# Tuning an antibody Fv against a Hyphomicrobium DUF465 domain-containing protein

Target, the DUF465 domain-containing protein: MDNLPDVWQDSYICNLFWRQMMAITAHLAELAEKHRALEERIDQVVARPGSDDIEIRRLKQEKLKLKDEMERLRRETRH

Starting Fv: VH: QVQLQESGPGLVKPSETLSLTCTVSGFSMKYLEFHWVRQAPGKGLEWLGVISSSGSATYNTPFTSRLTISVDTSKNQFSLKLSSVTAADTAVYYCARSSTSKLDHWGQGTLVTVSS VL: EIVLTQSPDFQSVTPKEKVTITCRASQSIEYLLHWYQQKPDQSPKLLIKHISTLESGIPSRFSGSGSGTDFTLTINSLEAEDAATYYCQQAYDDPYTFGQGTKLEIK

Predicted starting complex, target first:
Amino acid sequence: MDNLPDVWQDSYICNLFWRQMMAITAHLAELAEKHRALEERIDQVVARPGSDDIEIRRLKQEKLKLKDEMERLRRETRH
Amino acid sequence: QVQLQESGPGLVKPSETLSLTCTVSGFSMKYLEFHWVRQAPGKGLEWLGVISSSGSATYNTPFTSRLTISVDTSKNQFSLKLSSVTAADTAVYYCARSSTSKLDHWGQGTLVTVSS
Amino acid sequence: EIVLTQSPDFQSVTPKEKVTITCRASQSIEYLLHWYQQKPDQSPKLLIKHISTLESGIPSRFSGSGSGTDFTLTINSLEAEDAATYYCQQAYDDPYTFGQGTKLEIK
Repeated sequence: MDNLPDVWQDSYICNLFWRQMMAITAHLAELAEKHRALEERIDQVVARPGSDDIEIRRLKQEKLKLKDEMERLRRETRH
Repeated sequence: QVQLQESGPGLVKPSETLSLTCTVSGFSMKYLEFHWVRQAPGKGLEWLGVISSSGSATYNTPFTSRLTISVDTSKNQFSLKLSSVTAADTAVYYCARSSTSKLDHWGQGTLVTVSS
Repeated sequence: EIVLTQSPDFQSVTPKEKVTITCRASQSIEYLLHWYQQKPDQSPKLLIKHISTLESGIPSRFSGSGSGTDFTLTINSLEAEDAATYYCQQAYDDPYTFGQGTKLEIK
């Protein structure tokens, strides 16, 4: 560790930071697709006659959890 | 058939309160959200705010001190009150609904003119 | 607040031509971009949801594309009833905002 040049330590830290940012970005894309699917599912269930109140509530709660997680991750990418 | 219809006075004096009601029919208000959007003559669309069927409301920032949105699901209605109006509040006011982020059904709109 | 800038503001168009309208967001709004059509003296109507999904009953000559900050509405073969003002809308963050509108007229 102490024998490495400062330039190499900075480059190594930059590579770790870059890999973490790529992982966060991929996770955000996954959450965004789940959020889109939930919106479409909620729209379908609401449009049906005799809509299932328990299912609609569960789906909307799941959507809120996704939005909260996405907002948390977005704040991390802002620095 | 899903319908939304705005109603209220078309003329309001400056400094008074603009009050509108949207009556809905052909669907249950449960688990939906209800929006107000306005359009000044010759201008674009301006989102005012939203209320959930449970009564939780969110307002566009410039209106937080003057705007109240309320809902009465027993009457199939939600309403808008905008206090201290000026000529700048002259617009067509639309009510609309959403199940998610999209305003999928709109009322026909009602013109409100603020004038002495 | 997220600003949506449409281009052009106005376009005079011949029937049967292809029309392209753009919407640019001041920050990424991911997939949460919707398009509305407003014919003269009518209320707005949802046209396209989530960038590219046509609302039920909308003719297939309408399409949407884009991602992130840059979005496009296309009318492949313009018909006379398509004369209207078109608005993009973002639902990524509060407050919801609309573009300033693009008015299409028939030549």

The site is helical and rich in charged residues. In the starting model, CDR-H3 meets the acidic target pair E39 and D43, while CDR-H1 lies against V46, D53, I56 and R57. Both loops make backbone hydrogen bonds to target K60. The VL loops cover target H35, R36 and E39 and reach across to R74.

Antibody residues carry a VH or VL label, and numbering is sequential along each chain rather than by an antibody scheme. All structures and effects on binding here are computed estimates, and none has been tested experimentally.

## 1. VH L32W + VH S99R

With VH L32W + VH S99R, predicted affinity decreases. In the parent sequence, VH L32 in CDR-H1 rests on target V46, and VH S99 in CDR-H3 hydrogen bonds to target D43. The mutant cannot be placed reliably, so its contacts are unknown. The larger side chains may crowd this area, but either could be responsible. The parent sequence stays.

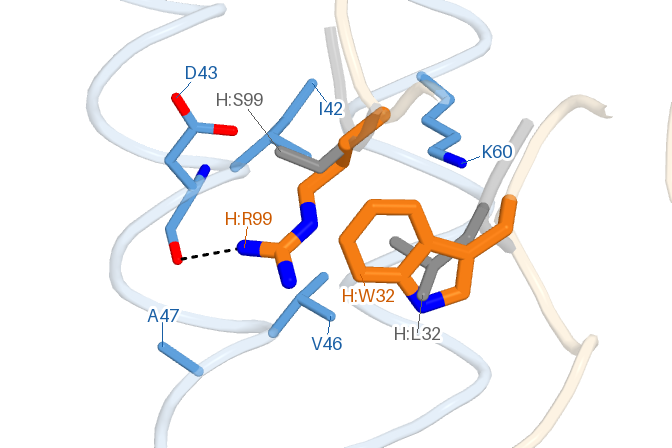
VH L32W + VH S99R near target D43, V46 and K60, with old side chains gray, new ones orange and target residues blue. In every panel, a dashed line is a polar contact in that particular model; the text counts only contacts that most of the models share.

## 2. VH Y31T + VH S99N + VL Y31M

VH Y31T + VH S99N + VL Y31M lowers predicted affinity. VH Y31 normally lies against target D53, I56 and R57, while VL Y31 in CDR-L1 contacts target A32 and R36 and hydrogen bonds to H35. Removing both rings could cost packing, though there is no dependable model of the mutant complex to check.

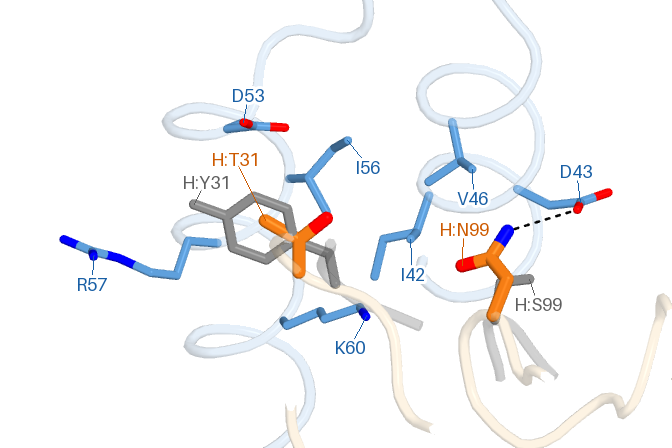
VH Y31T + VH S99N beside target D43, D53, I56 and R57.

## 3. VH K30N + VH Y31D + VH L32V

Rewriting CDR-H1 with VH K30N + VH Y31D + VH L32V decreases predicted affinity. The design removes the lysine that forms a salt bridge with target D53, adds an acid next door and shortens the side chain touching target V46. Charge repulsion is plausible, but the new binding geometry is uncertain.

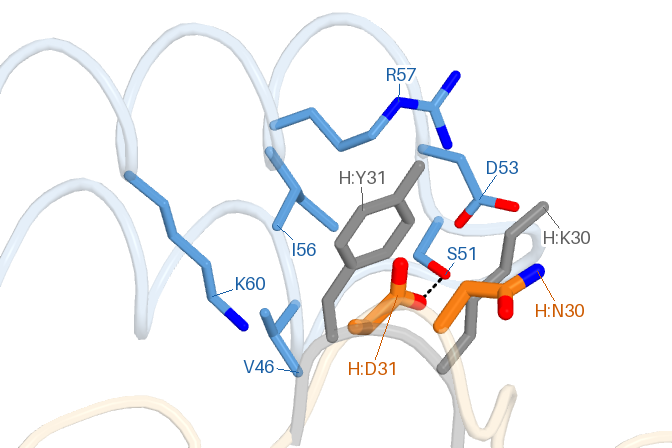
VH K30N + VH Y31D with target D53, I56 and R57.

## 4. VH Y31H + VH S99N

For VH Y31H + VH S99N, predicted affinity falls. Histidine replaces the tyrosine lying on target I56 and its neighbors, and a longer amide replaces the hydroxyl bonded to target D43. The modeled arrangement is too uncertain to explain the loss. The starting Fv remains the parent sequence.

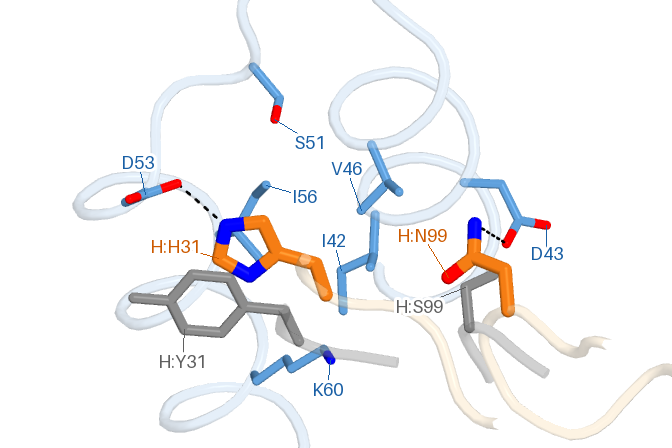
VH Y31H + VH S99N near target D43, D53, I56 and K60.

## 5. VH Y31A + VH S99A

VH Y31A + VH S99A increases predicted affinity. VH A31 still touches target D53 and I56, though no longer R57. VH A99 gives up the hydrogen bond to target D43 and settles against V46. Both positions keep their backbone hydrogen bonds to target K60, while VL H50 loses its packing against target R36.

Small methyl groups probably suit this partly nonpolar surface, where the antibody backbone comes close. The individual contributions are unresolved, and both mutations enter the parent sequence.

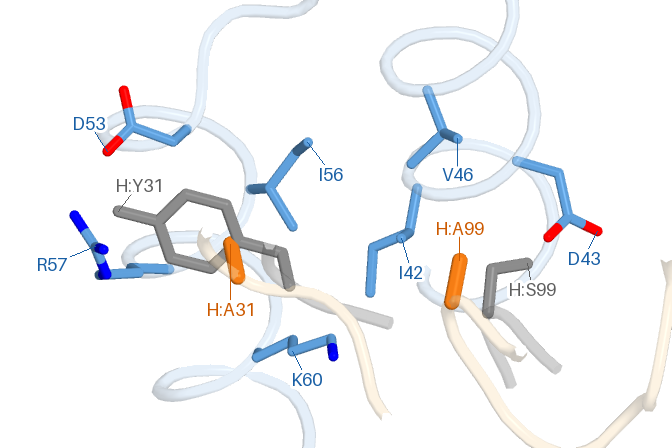
VH Y31A + VH S99A with target V46, D53, I56 and K60.

## 6. VH K102S + VL L32E + VL Y92F

Combining VH K102S + VL L32E + VL Y92F reduces predicted affinity relative to the new parent sequence. VH K102 in CDR-H3 forms salt bridges with target E39 and D43, whereas serine makes no lasting contact. VL E32 puts a negative charge near target E39, which also loses its hydrogen bond to VH S101.

In CDR-L3, VL F92 still lies on target R74 but trades the hydrogen bond there for a backbone one to K67. A poorer charge match at the acidic pair is a likely cause, and the design is dropped.

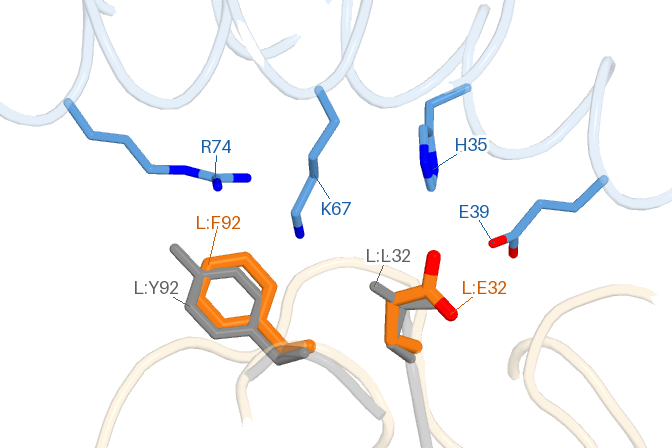
VL L32E + VL Y92F among target H35, E39, K67 and R74.

## 7. VH K30S + VH K102P

VH K30S + VH K102P causes a large decrease in predicted affinity. It removes the lysine resting on target D53 and the one bridging target E39 and D43. Proline might also distort CDR-H3, but without a trustworthy complex that is conjecture. The parent sequence is unchanged.

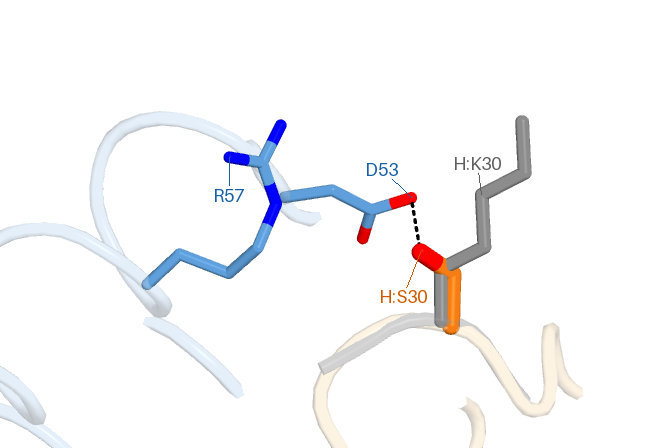
VH K30S beside target D53 and R57.

## 8. VL E30Y + VL Y92W

With VL E30Y + VL Y92W, predicted affinity increases sharply. VL position 30 exchanges a salt bridge to target R74 for packing against A32 and M70. At VL position 92, tyrosine engaged target R74, while tryptophan spreads over K67, M70 and E71, hydrogen bonding to E71 and, through its backbone, to K67.

Nearby, VL D93 gains a salt bridge to target K67, and VL Y31 adds contacts with target E39 and the H35 backbone. The rings probably help by covering methionine and the aliphatic stems of charged side chains. Both mutations are carried forward, and the credit belongs to the pair.

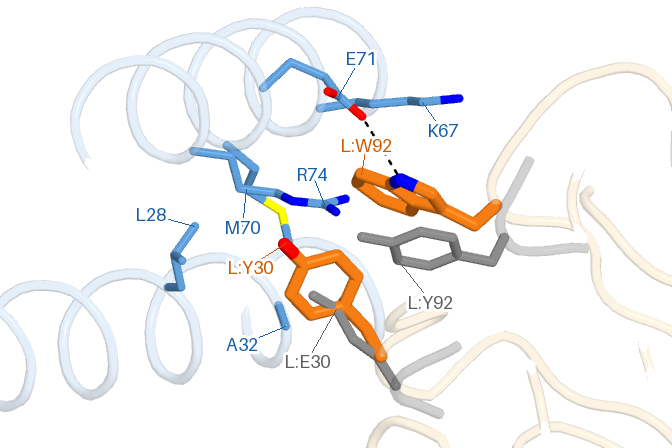
VL E30Y + VL Y92W with target A32, K67, M70, E71 and R74.

## 9. VH K30S + VL H50R + VL A91G

VH K30S + VL H50R + VL A91G raises predicted affinity. In CDR-L2, VL H50 hydrogen bonds to target E39. Arginine instead forms salt bridges with E39 and D43 and lies along R36 and E40, despite the like charge of R36. VH K102 loses its bridge to target E39 but keeps D43.

VH S30 adds hydrogen bonds to target D53 and R57, and VL position 91 makes no consistent contact as either residue. Arginine's reach and serine's new bonds may both contribute. All three mutations join the parent sequence. Since VH K30S is tolerated here, suspicion in design 7 leans toward the proline, although the backgrounds differ.

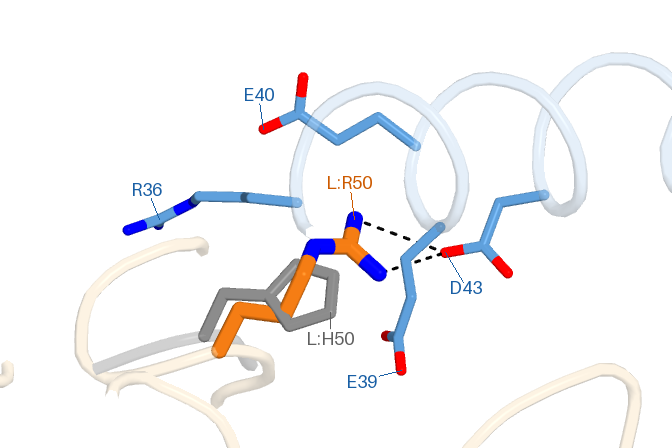
VL H50R near target R36, E39, E40 and D43.

## 10. VH A31Y + VH S101T

Introducing VH A31Y + VH S101T lowers predicted affinity. The restored tyrosine touches target D53 and I56 but lacks the R57 contact that alanine has regained in this parent sequence. Neighboring VH S30 loses its hydrogen bond to target R57 and its packing against D53. VH T101 keeps the hydrogen bond to target E39 and adds packing, so disturbance of CDR-H1 looks the likelier cause. Neither mutation is kept.

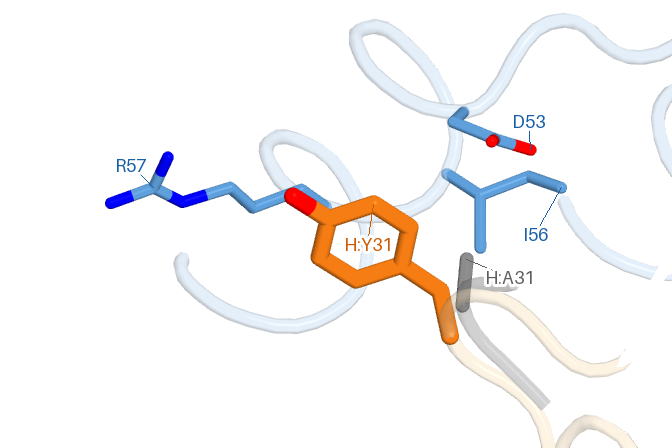
VH A31Y against target D53, I56 and R57.

## 11. VL Y31S + VL W92D

VL Y31S + VL W92D brings a decrease in predicted affinity. VL S31 still touches target R36, but the tyrosine's hydrogen bonds and its packing against H35 and E39 disappear. VL D92 forms a salt bridge with target K67 while VL D93 loses its own, and tryptophan's coverage of target K67, M70 and E71 is gone. The new charge pair apparently cannot replace the aromatic contacts, and the parent sequence stands.

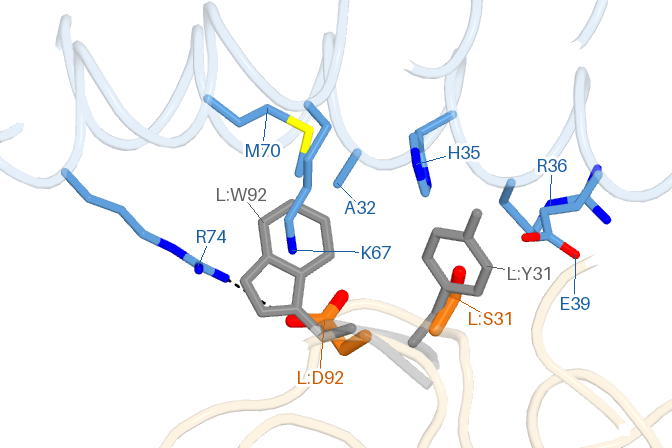
VL Y31S + VL W92D with target H35, R36, K67 and M70.

## 12. VH L32M + VL Y30D + VL R50S

With VH L32M + VL Y30D + VL R50S, predicted affinity goes down. VH M32 contacts target V46 as leucine does. VL D30 forms a salt bridge with target R74 but leaves M70. VL S50 keeps only the backbone hydrogen bond to target R36, losing the bridges to E39 and D43, although VH K102 regains E39. The VL losses seem the best explanation, and nothing carries forward.

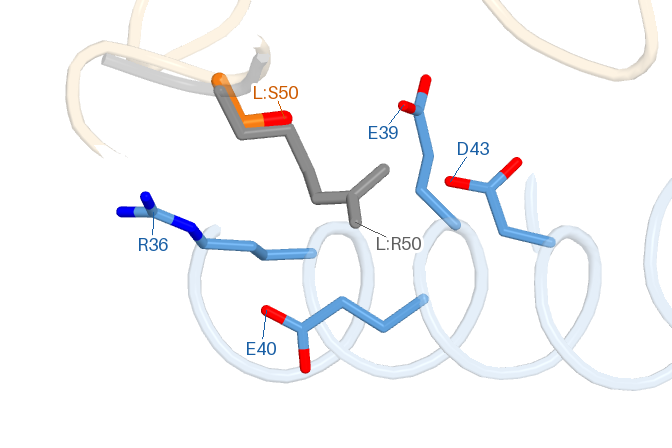
VL R50S beside target R36, E39, E40 and D43.

## 13. VH K102T + VL Y31I

The pair VH K102T + VL Y31I decreases predicted affinity. VH T102 has no persistent contact to replace the salt bridge to target D43. VL I31 touches only target R36, without tyrosine's hydrogen bonds or its reach to H35 and E39. Either loss could explain the result, and the design is set aside.

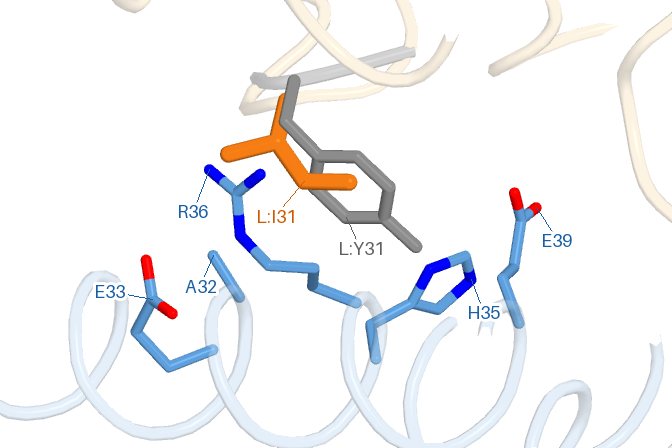
VL Y31I near target H35, R36 and E39.

## 14. VH A31R + VL Y31I

For VH A31R + VL Y31I, predicted affinity drops steeply. VL I31 again retains only target R36. VH R31 keeps alanine's contacts but brings positive charge close to target R57, and VH S30 loses its hydrogen bond to that residue. The larger drop than in design 13 suggests that arginine's bulk and charge are costly here. The parent sequence is retained.

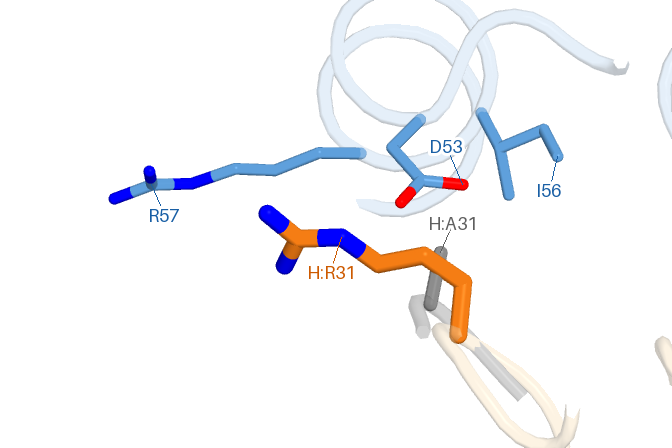
VH A31R with target D53, I56 and R57.

## 15. VH S28K + VH S101T + VL L32F

VH S28K + VH S101T + VL L32F reduces predicted affinity. VH position 28 only grazes the target, at D53 before and S51 after, and VH T101 keeps its hydrogen bond to target E39. VL F32 contacts target E39 as well as H35, but neighboring VL Y31 loses its packing and hydrogen bonds with H35. The added ring may displace the tyrosine. None of these mutations is adopted.

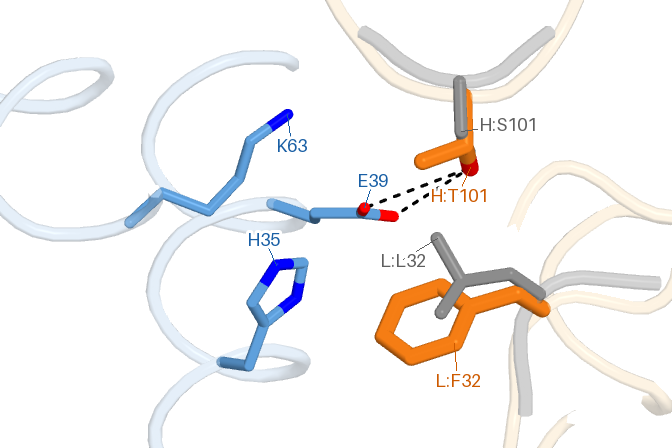
VL L32F + VH S101T near target H35, E39 and K63.

## What this target wants from a binder

Design 9 is the best overall, with predicted affinity far above that of the starting Fv. It carries VH K30S + VH Y31A + VH S99A + VL E30Y + VL H50R + VL A91G + VL Y92W.

Final Fv: VH: QVQLQESGPGLVKPSETLSLTCTVSGFSMSALEFHWVRQAPGKGLEWLGVISSSGSATYNTPFTSRLTISVDTSKNQFSLKLSSVTAADTAVYYCARSATSKLDHWGQGTLVTVSS VL: EIVLTQSPDFQSVTPKEKVTITCRASQSIYYLLHWYQQKPDQSPKLLIKRISTLESGIPSRFSGSGSGTDFTLTINSLEAEDAATYYCQQGWDDPYTFGQGTKLEIK

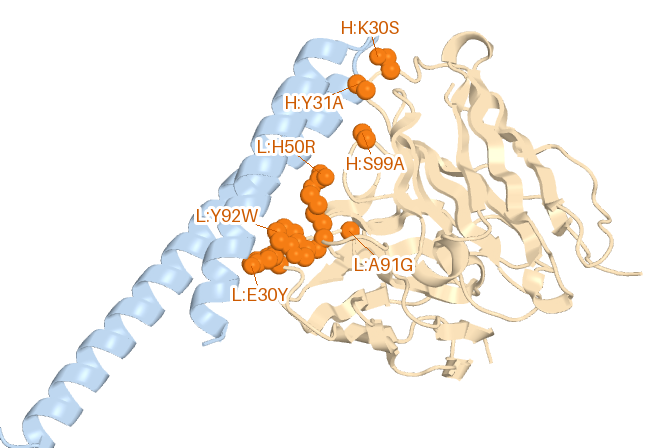
The final complex, with the target pale blue, the Fv pale orange and side chains that differ from the start as orange spheres.

Every design changes several residues, so preferences at single positions are inferences. In VL, the predictions favor aromatics that can also hydrogen bond: VL Y30 on target M70 and R74, VL Y31 on target H35, R36 and E39, and VL W92 across target K67, M70 and E71. At the acidic target pair E39 and D43, they favor long, positive side chains, VL R50 and VH K102, supported by the hydroxyl of VH S101.

Where the antibody backbone approaches target K60, they favor alanine at VH positions 31 and 99, with VH L32 against target V46 and VH S30 bonding to target D53 and R57. They argue against bulk at those alanines, positive charge at VH position 31, an acid or a ring at VL position 32, and trading the VL aromatic contacts for salt bridges.